Substitutions in a minibinder against a tail fiber assembly protein

A tryptophan in a loop marked the site on the target, a tail fiber assembly protein, where a 74-residue minibinder was modelled. The structures and binding outcomes described here were all predicted by computation, and none came from an assay.

Target sequence: MKTMKNLQQYIPDEPQLGASVIYLRCEEGKDWYQSQSEFSAETIKLAVNSSGVICALSDDVSRLWPVGLTVVEVDKTNIPEGVSASGEWLFDGTNISRDEVTVAKKEKRRLLNEANSHISSLQDRSDVGVATKSETSQLTDWKKYRIELNNVDTDKAPDITWPEIPA

Starting binder sequence: SVAEFTRLLREAAAKYEDPTELTALELQFMLVELIEAGKAQGSEEAATMTVDDMNEVLRIVHRELTEEHMRRLQ

In silico complex, binder last:
């Protein structure tokens, strides 16, 4: 499978596509445009950063603009369902995997924001003396949930037991 | 500015029958044309566009079109 490492802008001695075009060259000195025909039409091309994060992908290499990235080709059979350039997918040199820790961190943040919104509303009602008995119970439930949620260790992803969201 | 030329490039790409079929090189030529037209009209925003600014515009629009293309293939 072909790889072009760390494509960077350069100025070629003889710019084949014109002087106004931005040219890229890999670490081995091969031009990006001239090298595109070396990629298979039957593979998926990934543009990955130095941490292995998939920043772009396409079945047609000519659709990639991989400045500062490494382009690799991967067999279509090795492409997990749902892969995207969302920043949640990693390439380790052989395999594509979901970055479960990053996904879990995003979910924890989302759930905490939701809990904080409920707590803030219910706390205001309690503070001004208009909270019902039901609302006072809900406030306690949401505060307990927030405590449990803060204790979730997202580094254990995907093996995470999320606390049950209050009713 | 990056934001203005991102908007202009999106608009230009949208005129194509299928913008997701545009290559990176085609988008680059379109962007150069937009910048040169702005310079001809005296736009300071066009006159101050750097290569880094152009790369950022291309990165944004390119990601959008490539994601749409890959979505259709699934």
């Amino acid at each position: 499978m072909k790889t072009m490492k760390n494509l960077q802008q350069y100025i070629p001695d003889e710019p084949q596509l014109g002087a106004s075009v931005i040219y890229l060259r890999c670490e081995e000195g091969k031009d990006w445009y001239q090298s595109q025909s070396e990629f298979s039409a039957e593979t998926i091309k990934l543009a990955v950063n130095s941490s292995g994060v998939i920043c772009a992908l396409s079945d047609d290499v000519s659709r990639l603009w991989p400045v500062g990235l490494t382009v690799v080709e991967v067999d279509k059979t090795n492409i997990p369902e749902g892969v995207s350039a969302s920043g949640e997918w990693l390439f380790d040199g052989t395999n594509i995997s979901r970055d479960e820790v990053t996904v879990a961190k995003k979910e924890k943040r989302r759930l905490l924001n939701e809990a904080n919104s409920h707590i803030s509303s219910l706390q205001d009602r309690s503070d001004v003396g208009v909270a019902t008995k039901s609302e006072t119970s809900q406030l306690t439930d949401w505060k307990k949930y927030r405590i449990e949620l803060n204790n979730v260790d997202t580094d254990k992803a995907p093996d995470i037991t999320w606390p049950e969201i209050p009713a | 500015s990056v934001a203005e030329f991102t908007r202009l490039l999106r608009e230009a790409a949208a005129k194509y029958e299928d913008p997701t079929e545009l290559t990176a090189l085609e988008l680059q030529f379109m962007l150069v044309e937009l910048i040169e037209a702005g310079k001809a009209q005296g736009s300071e925003e066009a006159a101050t566009m750097t290569v880094d600014d152009m790369n950022e515009v291309l990165r944004i629009v390119h990601r959008e079109l490539t994601e749409e293309h890959m979505r259709r293939l699934q």

Binder helices 2 and 4 both met this tryptophan, W65. Helix 2 also lay against target V21, I22 and Y33, while helix 4 ran on toward target D59 and R63. Each variant was made from the current lead, initially the starting binder, and compared with it.

1. With T to Y at position 23 and N to Y at position 55, predicted affinity fell. Binder T23, in a loop, had touched target S62, and N55 in helix 4 had hydrogen-bonded to target W65. The variant could not be placed reliably, so its contacts offered no explanation.

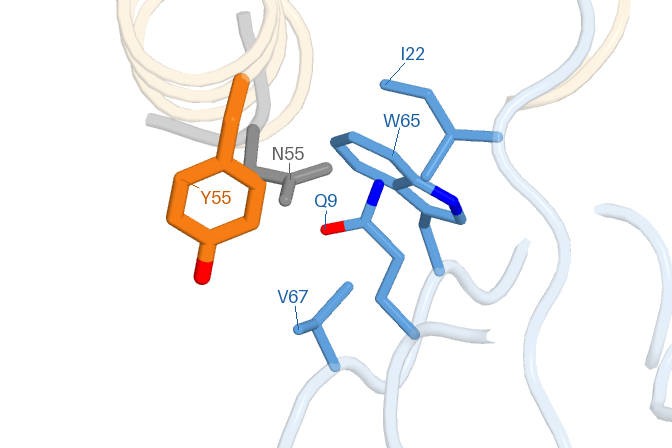
N to Y at position 55, with the old side chain gray, the new one orange, and target Q9, I22, W65 and V67 blue. The close-ups each come from a single predicted structure, whose polar contacts are dashed; a bond that most other predictions lack is treated as absent in the text.

2. N to M at position 55 left predicted affinity about the same. Methionine gave up the hydrogen bond to target W65, kept contact with V67 and reached Q9 and I22. The added packing may have offset the lost bond, but the substitution was not kept.

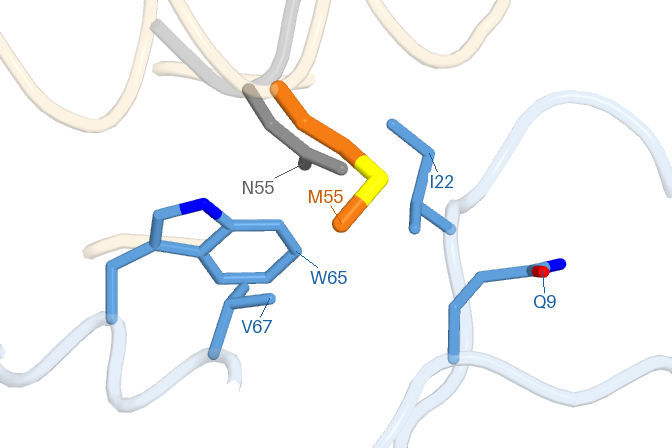
N to M at position 55, with target Q9, I22, W65 and V67.

3. A variant with Q to A at position 28 and R to N at position 59 was predicted to bind far worse. Binder Q28, in helix 2, had rested against target V21 and I22 and hydrogen-bonded to Y33 and the I22 backbone, whereas binder R59 only grazed W65. Losing the glutamine seemed the likelier cause, though the substitutions came together and no dependable structure emerged.

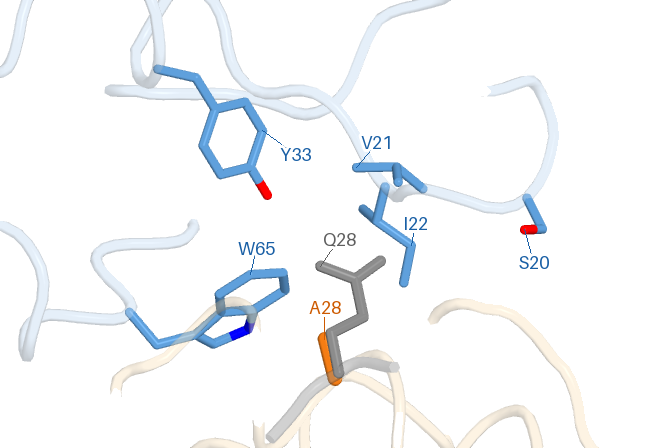
Q to A at position 28, with target S20, V21, I22, Y33 and W65.

4. Q to W at position 28 was predicted to weaken binding. The indole lay against target I22 and W65 and hydrogen-bonded to the S20 backbone, but the bonds to Y33 and the I22 backbone disappeared. Bulk apparently could not replace an amide able to both donate and accept hydrogen bonds.

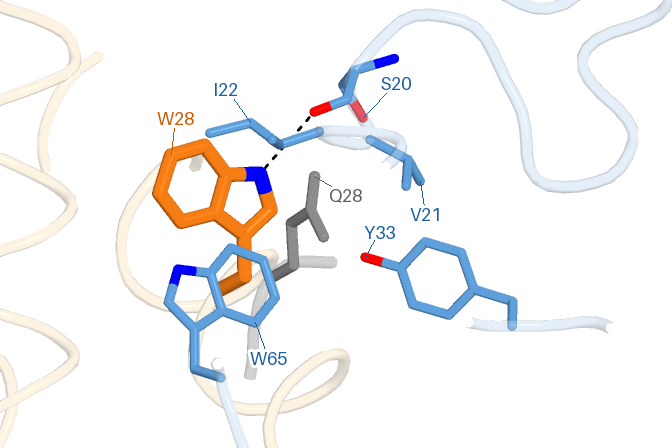
Q to W at position 28, beside target S20, V21, I22, Y33 and W65.

5. With E to D at position 67 and H to R at position 69, predicted affinity rose, and this variant became the current lead. Near the end of helix 4, H69 had hydrogen-bonded to target D59 and R63. Arginine formed a salt bridge with D59, despite the like charge of target R63 nearby, while binder position 67 stayed peripheral. The bridge may have helped, but neither substitution was tested alone.

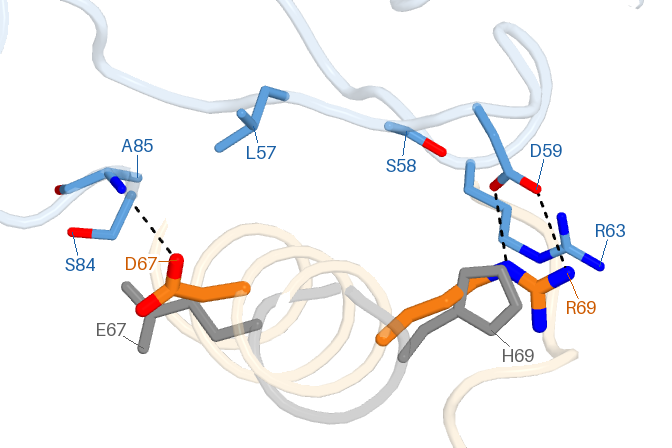
H to R at position 69 and E to D at position 67, with target L57, D59, R63 and A85.

6. N to Y at position 55, now alone, lowered predicted affinity. The ring touched target W65 and V67 without the hydrogen bond to W65, and binder Q28 lost its packing against target V21 and I22. Since methionine had shed the same bond at no evident cost, crowding by the rigid ring was the more plausible reason.

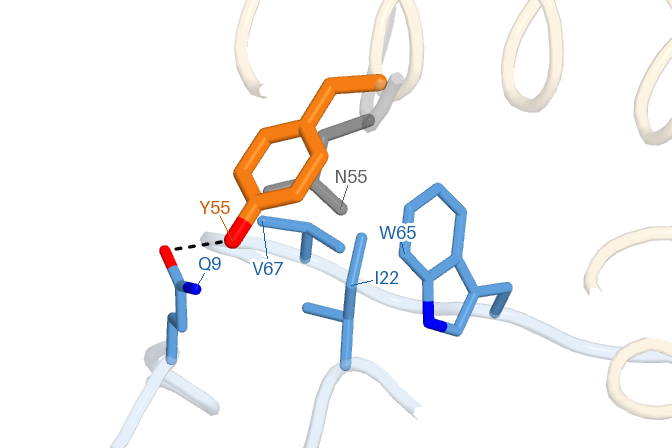
N to Y at position 55, among target Q9, I22, W65 and V67.

7. D to Y at position 67 with M to F at position 70 made little difference to predicted affinity, and neither was kept. Tyrosine reached from helix 4 to target S84. Phenylalanine retained methionine's contacts with target I44 and L57 and exchanged S58 for V83, suggesting that this edge had room for rings without rewarding them.

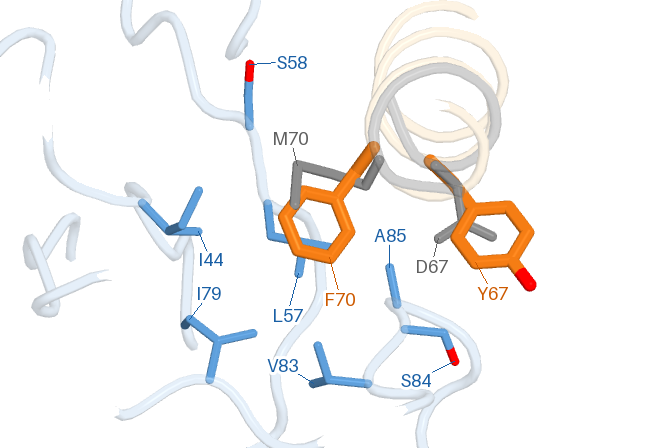
M to F at position 70 and D to Y at position 67, with target I44, L57, S58, V83 and S84.

8. After L to Q at position 58, predicted affinity held steady, and the current lead stood. Glutamine lay against target W65 as leucine had, so this helix 4 position seemed to tolerate a polar tip. Binder Q28 lost its hydrogen bond to target Y33, hinting that this bond alone was dispensable.

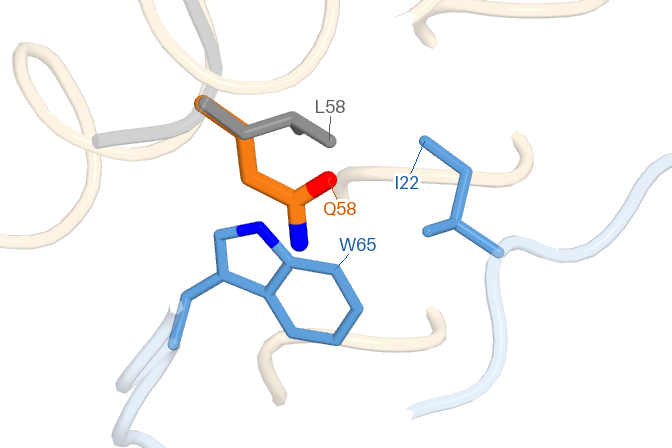
L to Q at position 58, beside target I22 and W65.

9. V to L at position 32 was predicted to strengthen binding and joined the current lead. Valine in helix 2 had scarcely reached target S20, whereas the longer leucine settled against it. No other contact changed, so the gain probably came from closing a small gap.

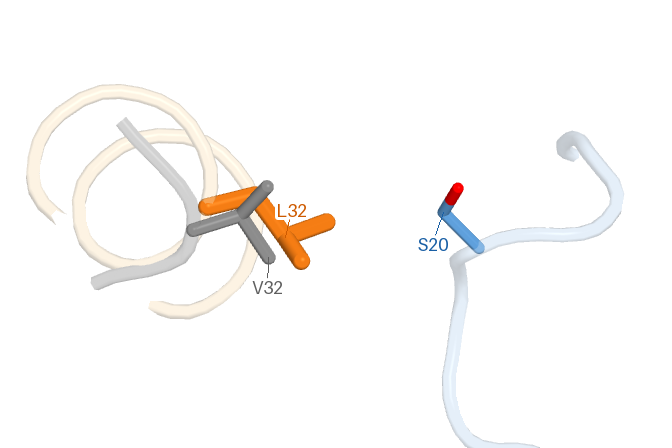
V to L at position 32, with target S20.

10. The variant with E to G at position 21 was predicted to bind worse. In the current lead this loop glutamate only brushed target R63, as did glycine, so contacts did not explain the fall. Glycine may have loosened the loop leading into helix 2.

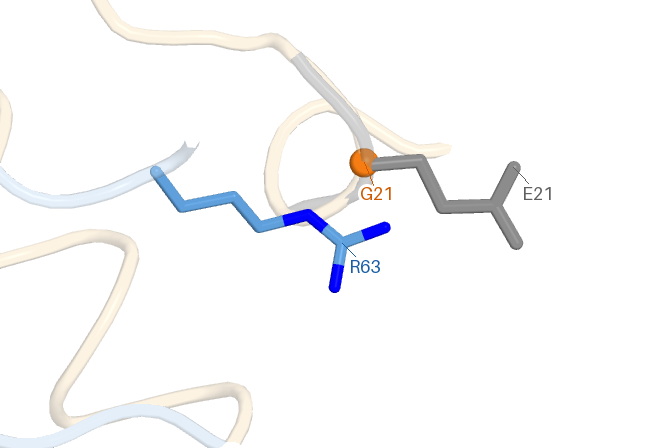
E to G at position 21, near target R63.

11. L to E at position 73 left predicted affinity essentially unchanged and was not kept. Leucine at the end of helix 4 had touched target D59, while glutamate found no lasting partner. The salt bridge from binder R69 to D59 also vanished, casting doubt on its importance.

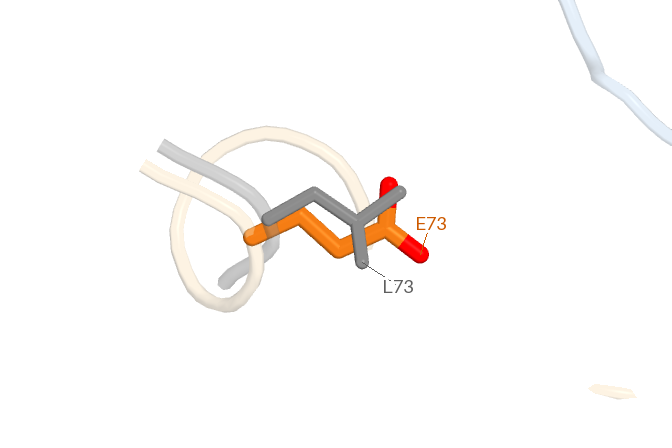
L to E at position 73, with the old binder laid onto the new pose and no target residue near enough to draw.

12. With Q to S at position 28, predicted affinity fell sharply. Serine kept none of glutamine's contacts with target V21, I22 and Y33, and binder L25 and V51 lost contact with target L17 and I22, respectively. Though polar, it was presumably too short to span the distance.

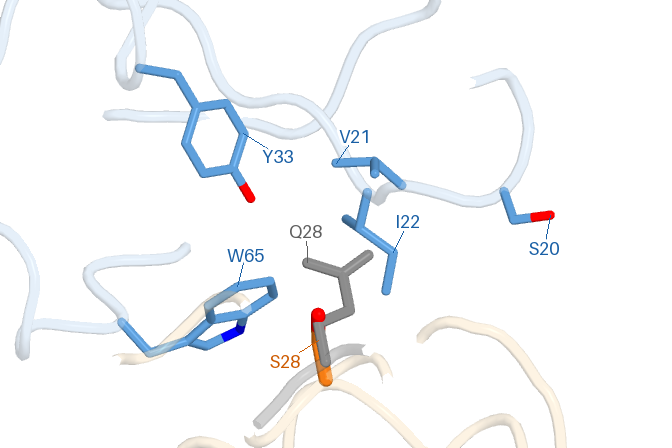
Q to S at position 28, with target S20, V21, I22, Y33 and W65.

13. E to N at position 21 together with Q to E at position 74 was predicted to weaken binding. Binder N21 gained hydrogen bonds to target R63, but the terminal residue lost its bond to the target V83 backbone. Glutamate's side chain lacks glutamine's hydrogen-bond donor, which may have mattered, although the two effects were not separated.

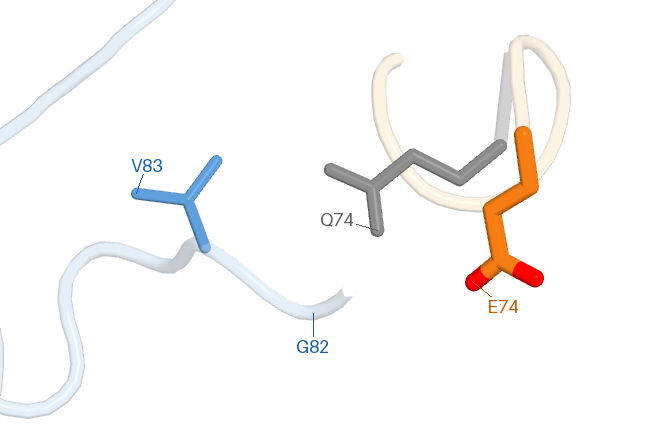
Q to E at position 74, beside target G82 and V83.

14. T to Q at position 20 with H to F at position 62 reduced predicted affinity. Loop position 20 kept its backbone hydrogen bond to target R63, and phenylalanine in helix 4 met target W65 as histidine had. Binder A24, however, lost contact with W65. The larger ring may have crowded the site, but neither substitution was isolated.

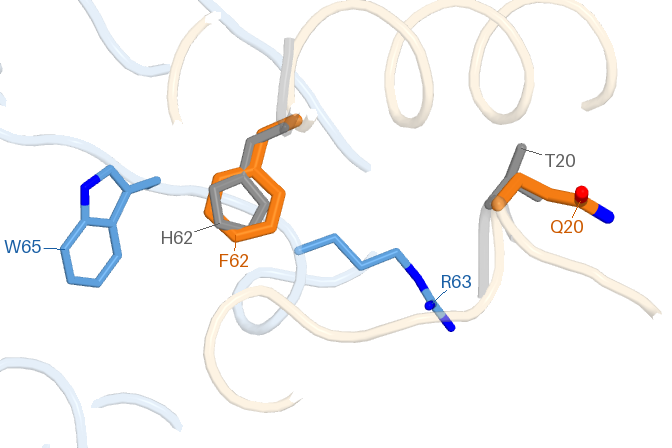
H to F at position 62 and T to Q at position 20, with target R63 and W65.

15. A variant with H to A at position 62 was predicted to bind far better and became the current lead. Histidine had pressed against target W65, whereas alanine hardly touched W65 or target R63, and binder N55 regained contact with target V67. These small changes did not explain so large a gain. Relief of crowding, or alanine's preference for helices, may have contributed.

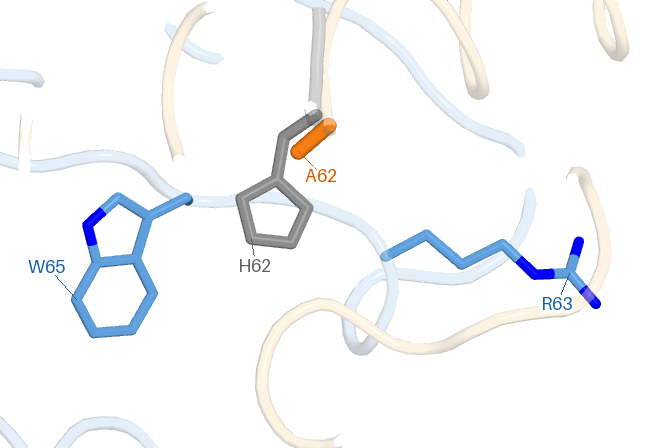
H to A at position 62, with target R63 and W65.

16. E to K at position 21 had no appreciable effect on predicted affinity and was not kept. Both side chains only skimmed target R63. Tolerance of a reversed charge suggested that glycine's earlier cost had come from flexibility rather than loss of the acid.

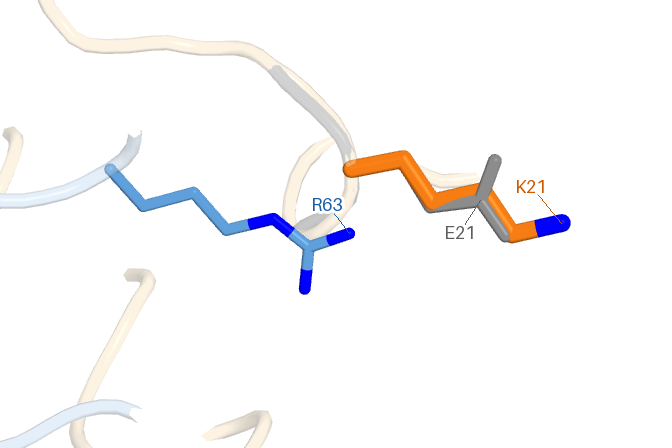
E to K at position 21, near target R63.

The best design was variant 15, which was predicted to bind far better than the starting binder, through a confidently modelled interface. It carried V to L at position 32, H to A at position 62, E to D at position 67 and H to R at position 69.

Final binder sequence: SVAEFTRLLREAAAKYEDPTELTALELQFMLLELIEAGKAQGSEEAATMTVDDMNEVLRIVARELTDERMRRLQ

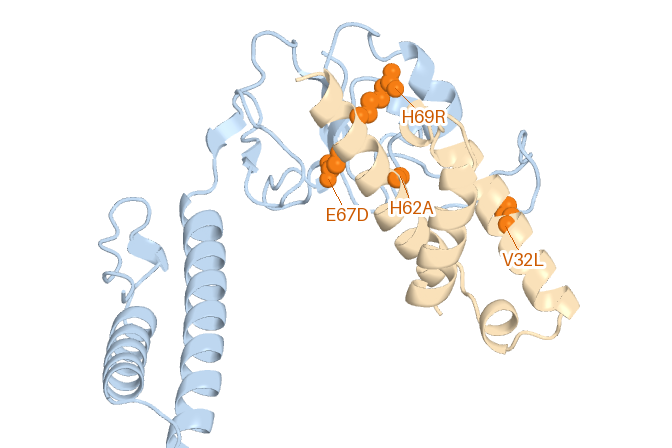
The whole final complex, with the target pale blue, the binder pale orange and side chains that differ from the start as orange spheres.

The predictions favored a binder anchored by glutamine at position 28, with the reach and amide to engage target V21, I22 and Y33. They preferred leucine at position 32 against target S20, and a small alanine at position 62 beside target W65, which binder A24, N55 and L58 contacted. Aspartate at position 67 and arginine at position 69 were favored as a pair, although the final model lacked the salt bridge to target D59. Binder positions 58, 70 and 73 appeared more tolerant. The predictions argued against short side chains or tryptophan at position 28, tyrosine at position 55 and glycine at position 21, and, less certainly, against phenylalanine at position 62 and glutamate at position 74.